# Interface substitutions in a minibinder against triphosphoribosyl-dephospho-CoA synthase

Target sequence: LLVAAAPLEPRRTQAGEVAARAGRIALLDDPAAAIGDSHGERVRRRYGVGGTREEARLGFPRAVRHGLPQLWRSREGGAGEQNARLDALLAIMSVLDDTCVLHRAGRVGLAVMQDGARAVLAAGGSASLAGRRRLCELDRRLLALNAPPAGARDLLAACLFLDRLPAVSGGWAGSL

Starting binder sequence: SFVLKILIKLAKKLLKKKKKPSPKLKKLFKKFKKAFKKSEKNPSKYIDVVKALDEFLKQLEKEF

Predicted complex (target, then binder):
Amino acid sequence: LLVAAAPLEPRRTQAGEVAARAGRIALLDDPAAAIGDSHGERVRRRYGVGGTREEARLGFPRAVRHGLPQLWRSREGGAGEQNARLDALLAIMSVLDDTCVLHRAGRVGLAVMQDGARAVLAAGGSASLAGRRRLCELDRRLLALNAPPAGARDLLAACLFLDRLPAVSGGWAGSL
Amino acid sequence: SFVLKILIKLAKKLLKKKKKPSPKLKKLFKKFKKAFKKSEKNPSKYIDVVKALDEFLKQLEKEF
């Protein structure tokens, strides 16, 4: 029927729908937040990136399409919860134009973050020996650049929220 | 951060829709907000935000 594409990943599809609604509601409830501080606006303008506002407006695509699938894959692969969350963070870092990193370390710092995160995942993730070595190298480089990936960390929190929402929304969604 | 503010608003909305949120659930929500405020002053405290959010969501799931 009409939901053939959605039923293959119903948990992710539900997460995407909730994330889109949450982003729109938050922007409607606080229009001043859409303006943001001048600091973040300058980074977005200087580097031509949309930042976390655009992420929310689009329904958190890096959380929904990158972080969450990696969180679930790593759990299913037996990585354990802490390593699964680290792998989800790395998946987000690999594709995110993190405005905190851009502000502190420019495009060089962004490339360090994105390429380093991809290298960790390609080496087998944070639970593997080779992945752990590359993770330690990435962490050292980001610390040296004073470039914590704060945007990616925030989107990991969004992944944790979205991960549990199908169980929660199923309960309160039935009362809507 | 803008994302965390959205998550706090979403959590508040879920609490408002819960018919009788327990005192424990309300306390965990306050703990999450407090951890967020601390992490804005000290980014090294970000792990506490994740832990507090996780505790809040576990309790919320349990009560729904």
């Amino acid at each position: 029927l009409l939901v053939a594409a959605a039923p293959l990943e119903p948990r992710r599809t539900q997460a995407g729908e909730v994330a889109a609604r949450a982003g729109r509601i938050a922007l409607l409830d606080d229009p001043a937040a859409a303006i943001g501080d001048s600091h973040g606006e300058r980074v977005r303008r200087r580097y031509g990136v949309g930042g976390t506002r655009e992420e929310a407006r689009l329904g958190f695509p890096r959380a929904v399409r990158h972080g969450l699938p990696q969180l679930w894959r790593s759990r299913e692969g037996g990585a354990g919860e802490q390593n699964a969350r680290l792998d989800a963070l790395l998946a987000i870092m690999s594709v995110l134009d993190d405005t905190c990193v851009l502000h502190r370390a420019g495009r060089v710092g962004l490339a360090v973050m994105q390429d380093g995160a991809r290298a960790v995942l390609a080496a087998g993730g944070s639970a593997s020996l080779a992945g752990r070595r590359r993770l330690c190298e990435l962490d050292r480089r980001l610390l040296a650049l004073n470039a914590p990936p704060a945007g990616a960390r925030d989107l990991l929190a969004a992944c944790l929220f979205l991960d549990r929402l199908p169980a929660v929304s199923g309960g309160w969604a039935g009362s809507l | 951060s803008f994302v965390l503010k959205i998550l706090i608003k979403l959590a508040k909305k879920l609490l408002k829709k819960k018919k009788k949120p327990s005192p424990k659930l309300k306390k965990l929500f306050k703990k999450f907000k407090k951890a967020f405020k601390k992490s804005e002053k000290n980014p090294s405290k970000y792990i506490d935000v994740v832990k507090a959010l996780d505790e809040f969501l576990k309790q919320l799931e349990k009560e729904f």

The target is triphosphoribosyl-dephospho-CoA synthase from Pseudomonadaceae, and the site is mostly helical. Target A22, A26, F60, A157 and F161 form a nonpolar surface, bordered by the charged D29, D30, R153, D154 and R164. The 64-residue binder covers it with helix 1, including V3, I6, L7 and L14, and helix 3, including Y46, L53 and L57.

All structures and effects on binding here are computed, and none has been tested experimentally. Each variant is compared with its parent, the best design so far.

## 1. L to M at position 4

This helix 1 substitution is predicted to leave the stability of the complex about the same. Binder L4 rests against target D154, and the longer methionine also reaches A157. Elsewhere, binder Y46 loses its hydrogen bond to the target D154 backbone. The parent keeps L4.

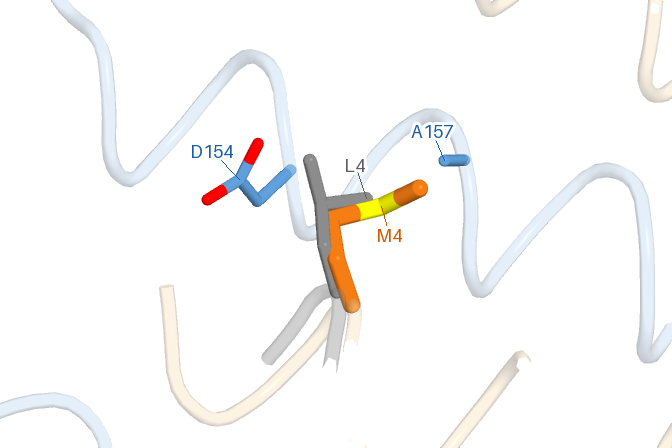
L to M at position 4, with the old side chain in gray, the new one in orange, and target D154 and A157 in blue. Here and below, any dashes link polar atoms that lie close in one sampled model; the text goes by what most predictions agree on, which may be fewer bonds.

## 2. K to R at position 9

Predicted stability hardly moves. Both side chains form a salt bridge with target D30, and arginine trades packing against target A26 for a hydrogen bond to its backbone. Either positive residue seems adequate beside this acidic edge, and K9 stays.

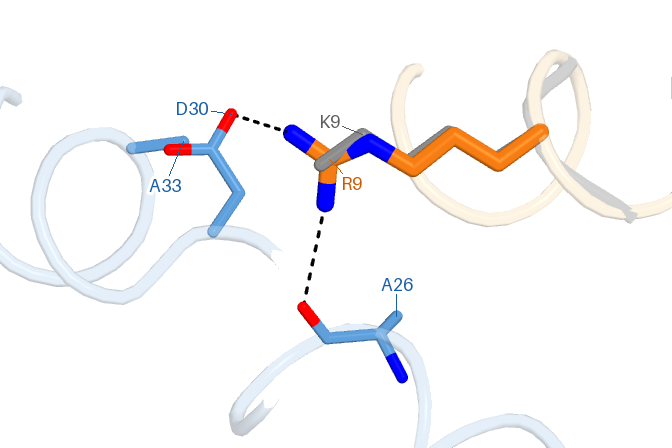
K to R at position 9, beside target A26, D30 and A33.

## 3. F to R at position 2 and K to E at position 13

The pair is predicted to be neutral. Binder R2 gives up the phenylalanine's packing against target L27, A33, T52 and R53, hydrogen-bonds to the A26 backbone, and brings a like charge near R53. Binder E13 gains a salt bridge with target R21 and touches W172. Gains and losses may cancel, and neither substitution is kept.

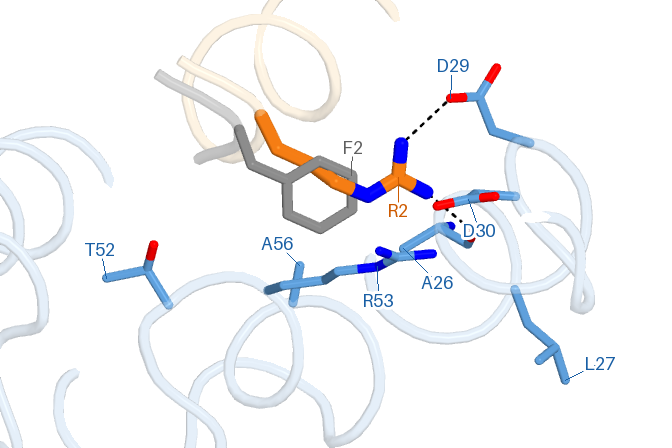
F to R at position 2, among target residues including A26, L27, D30, T52 and R53.

## 4. D to E at position 54 and E to V at position 61

No appreciable change in stability is predicted for these helix 3 substitutions. Binder E54 preserves the salt bridges to target R85 and R164. Binder V61 cannot pair with target R164 but still lies against A167 and V168, suggesting that the lost bridge is dispensable here. The parent is unchanged.

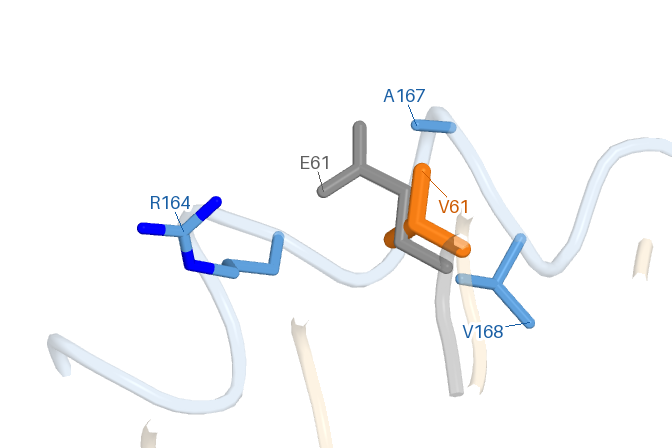
E to V at position 61, with target R164, A167 and V168.

## 5. L to K at position 7 and L to E at position 14

Together these are predicted to destabilize the complex severely. The variant cannot be placed reliably on the target, so its contacts are unknown. In the parent, L7 covers target A157, A158 and F161, while L14 meets target F161 and W172. Burying charges on this nonpolar surface is probably costly, though the two effects cannot be separated. Both leucines stay.

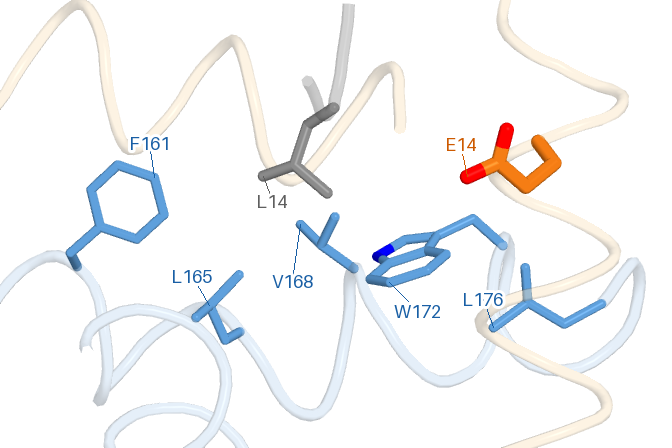
L to E at position 14, with the variant laid onto the parent's pose near target F161, L165 and W172.

## 6. A to I at position 11 and Y to Q at position 46

The modeled complex is about as stable as before. Binder I11 touches target F161, as alanine does. Binder Q46 still lies along target R153, and a hydrogen bond to D154 replaces the tyrosine's bonds to the target backbone. Binder L14 and L53 lose contact with target F161, so the extra bulk at position 11 may only redistribute packing. Neither substitution is adopted.

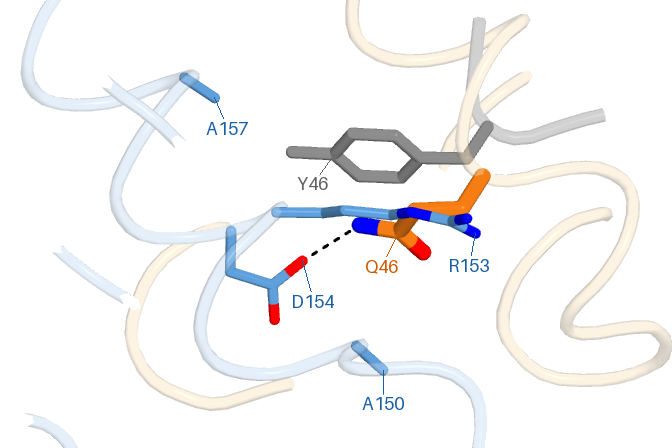
Y to Q at position 46, next to target A150, R153, D154 and A157.

## 7. Y to F at position 46 and D to L at position 54

This combination is predicted to stabilize the complex. Lacking the hydroxyl, binder F46 loses the hydrogen bonds to the target backbone but packs against R153 and D154. Binder L54 exchanges salt bridges with target R85 and R164 for nonpolar contact with L160, and binder K58 no longer sits near the like charge of target R164.

Polar groups must shed water to pair at an interface, which may make packing the better trade, although neither substitution is tested alone. The variant becomes the parent.

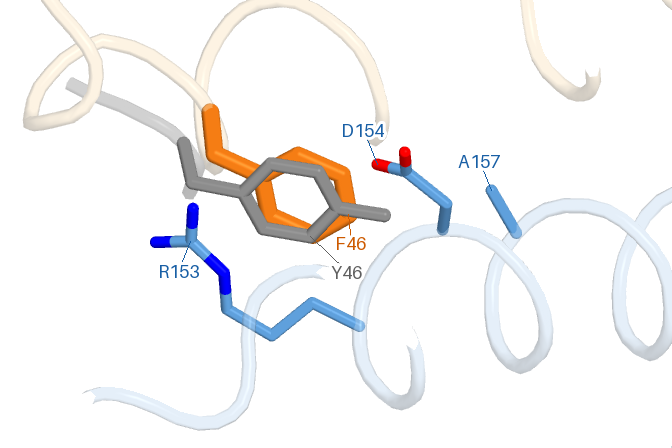
Y to F at position 46, alongside target R153, D154 and A157.

## 8. V to P at position 3

Proline here is predicted to destabilize the complex. Near the start of helix 1, it retains the valine's contacts with target T52, D154 and L155 and adds target F60. The contacts do not explain the decline. The parent keeps V3.

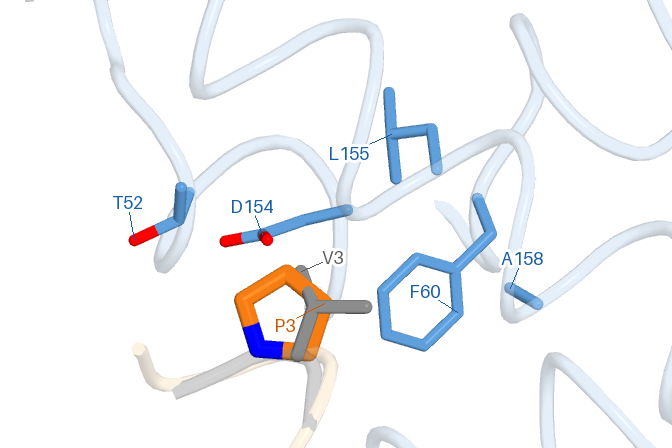
V to P at position 3, surrounded by target T52, F60, D154, L155 and A158.

## 9. K to P at position 17

A large destabilization is predicted, and no dependable bound arrangement emerges. In the parent, K17 hydrogen-bonds to target S175. Beyond removing that bond, proline lacks the backbone NH needed this far into a helix and may distort helix 1. K17 is retained.

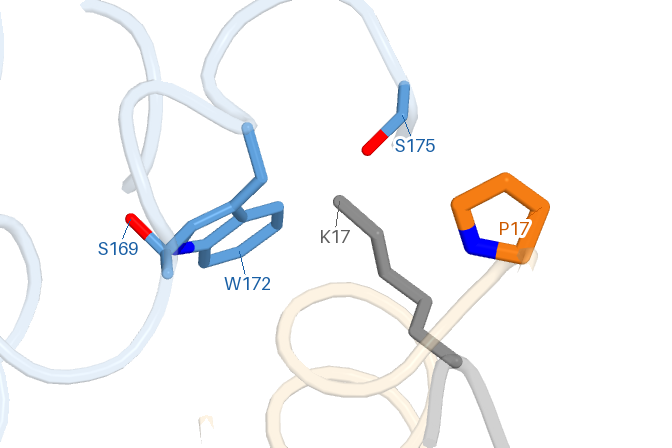
K to P at position 17, with the variant superimposed on the parent's pose near target S169, W172 and S175.

## 10. K to Y at position 13 and F to H at position 46

These substitutions are predicted to destabilize the complex. Binder Y13 keeps the lysine's contact with target L176 and adds W172, but binder H46 only grazes target R153 and D154. Looser packing by the smaller, more polar ring is a plausible cause, though the tyrosine may contribute. Both are dropped.

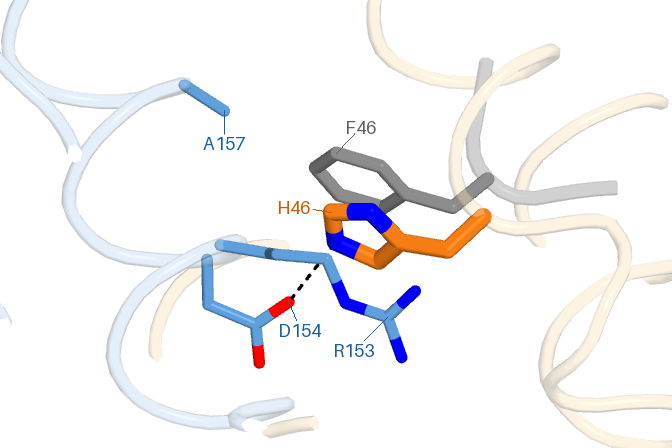
F to H at position 46, with target R153, D154 and A157.

## 11. L to G at position 53 and L to F at position 54

The prediction is a less stable complex. Binder G53 loses the leucine's contact with target F161, and binder L14 also comes away from that ring. Binder F54 extends beyond target L160 to R85 and R164. This wider contact may fail to offset the gap and helix flexibility that glycine tends to introduce. The parent stands.

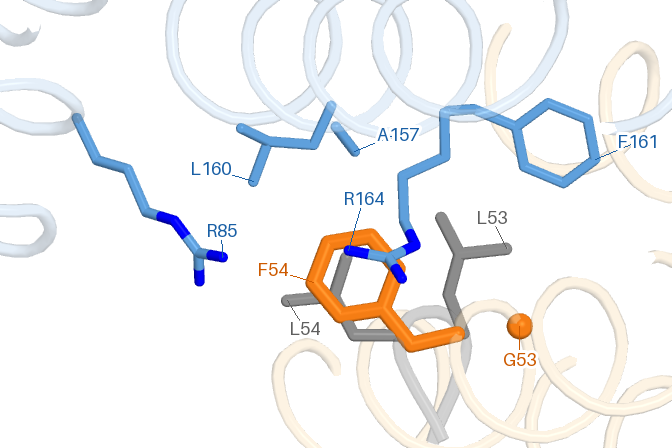
L to G at position 53 and L to F at position 54, near target R85, L160, F161 and R164.

## 12. L to M at position 53

Methionine is predicted to stabilize the complex. Where binder L53 contacts only target F161, M53 spans A157, L160 and F161. Its longer, unbranched side chain probably fits this nonpolar patch more fully. Binder F46 also gains contact with target A157. As the only substitution, M53 accounts for the improvement, and it is carried forward.

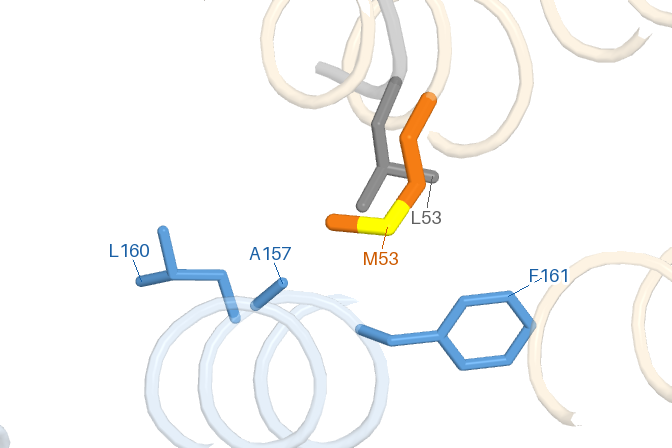
L to M at position 53, beside target A157, L160 and F161.

## 13. K to A at position 5 and L to P at position 54

This variant is predicted to destabilize the complex strongly. Binder A5 loses the lysine's salt bridge with target D30. Binder L54 rests on target R164 in this parent, whereas P54 scarcely reaches target R85. Proline within helix 3 probably disturbs the backbone, and the missing charge pair may add to the cost. Neither is kept.

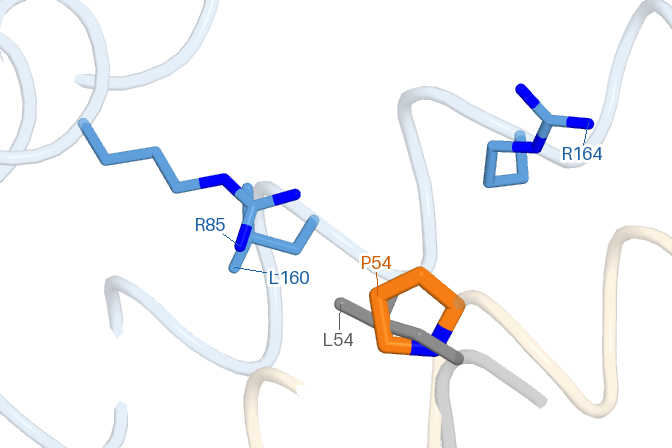
L to P at position 54, with target R85, L160 and R164.

## 14. I to M at position 6

Computed stability is essentially unchanged. Binder I6 contacts target A22, A26 and F60, while methionine retains only A26. The position appears to tolerate a different nonpolar shape despite the narrower contact. I6 remains.

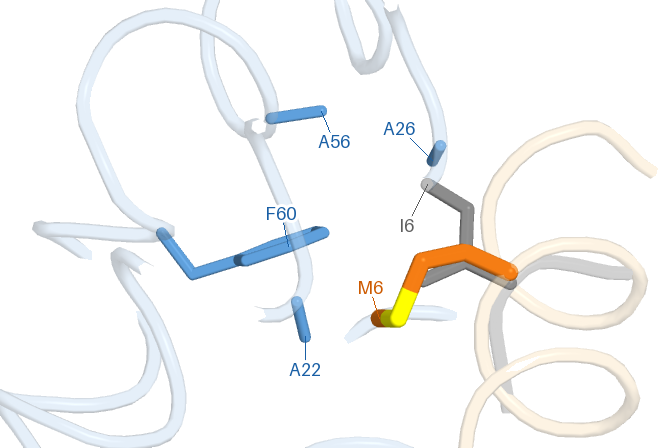
I to M at position 6, among target A22, A26, A56 and F60.

## 15. K to L at position 17 and F to V at position 64

The pair is predicted neither to stabilize nor to destabilize the complex appreciably. Binder L17 picks up target W172, while the terminal V64 leaves that ring for target V168. One nonpolar contact with the tryptophan may simply replace another. The parent is retained.

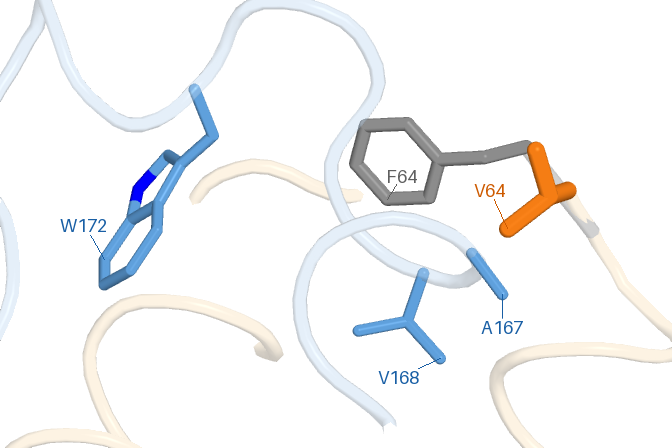
F to V at position 64, near target A167, V168 and W172.

## 16. F to I at position 46 and M to L at position 53

A sharp loss of stability is predicted. Binder F46 lies against target R153, D154 and A157, but the shorter, branched isoleucine merely brushes D154. Binder L53 withdraws from target A157 and L160, keeping F161. This reverses the favorable substitution of variant 12, and thinner packing at position 46 probably compounds the loss. F46 and M53 stay.

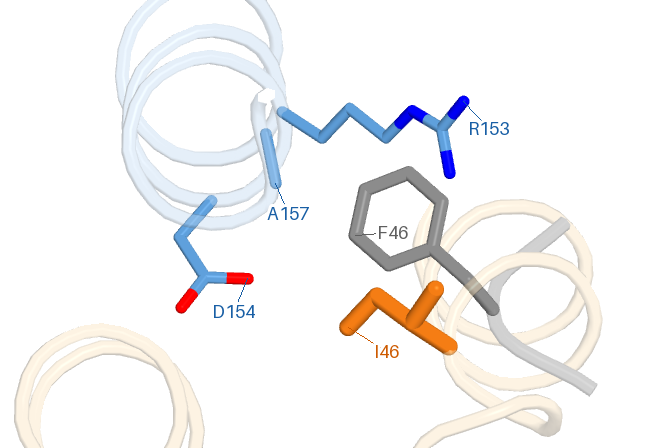
F to I at position 46, beside target R153, D154 and A157.

## 17. V to P at position 3 and L to F at position 60

Jointly, these are predicted to stabilize the complex. Binder P3 keeps target T52 and D154 and exchanges L155 for target F60. On helix 3, binder L60 has no persistent target contact, whereas the larger phenylalanine reaches target P166. Binder I6 and K9 also gain contact with target I25.

Since P3 alone is unfavorable in variant 8, the new ring may supply the benefit. However, the parents differ and the phenylalanine is never tested alone. Both substitutions are carried forward.

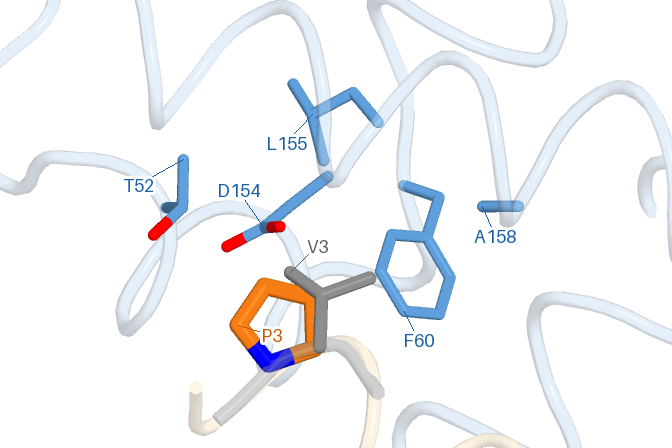
V to P at position 3, with target T52, F60, D154, L155 and A158.

## The resulting design

Variant 17 is the best overall, with a complex predicted to be far more stable than the starting one. It differs from the starting binder by P3, F46, M53, L54 and F60.

Final binder sequence: SFPLKILIKLAKKLLKKKKKPSPKLKKLFKKFKKAFKKSEKNPSKFIDVVKAMLEFLKQFEKEF

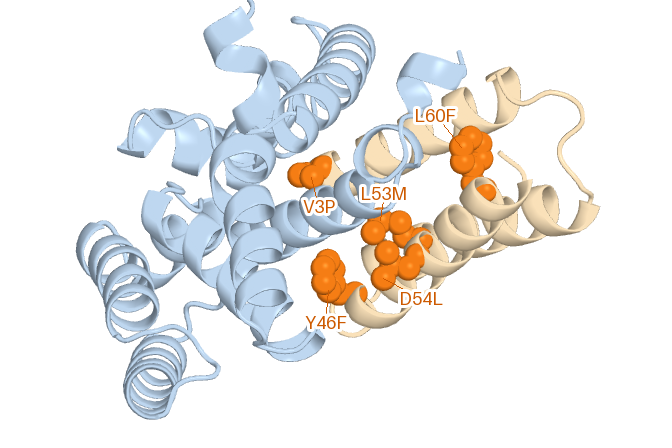
The whole final complex, with the target in pale blue, the binder in pale orange, and side chains that differ from the start as orange spheres.

## What this target wants from a binder

The predictions favor nonpolar coverage of target F161 and its neighbors by two intact helices. Binder L7, L10, A11, L14, M53 and L57 carry this core, and the clearest single preference is for methionine over leucine at position 53. Position 46 appears to need a side chain that lies along target R153, as phenylalanine, tyrosine and glutamine do. Phenylalanine there is favored together with leucine at position 54.

Toward the edges, binder I6 supplies nonpolar contact around target A26, with methionine also tolerated. Phenylalanine at binder position 60 reaches target P166 and is favored alongside P3, although that proline is unfavorable alone. Binder K5 and K9 pair with target D29, and binder E61 with target R164, but variants that mainly rearrange such salt bridges bring no predicted gain.

The predictions argue against charges at positions 7 and 14, proline at positions 17 and 54, glycine at position 53, and histidine or isoleucine at position 46. Except for proline at position 17, these cautions are inferred from paired substitutions.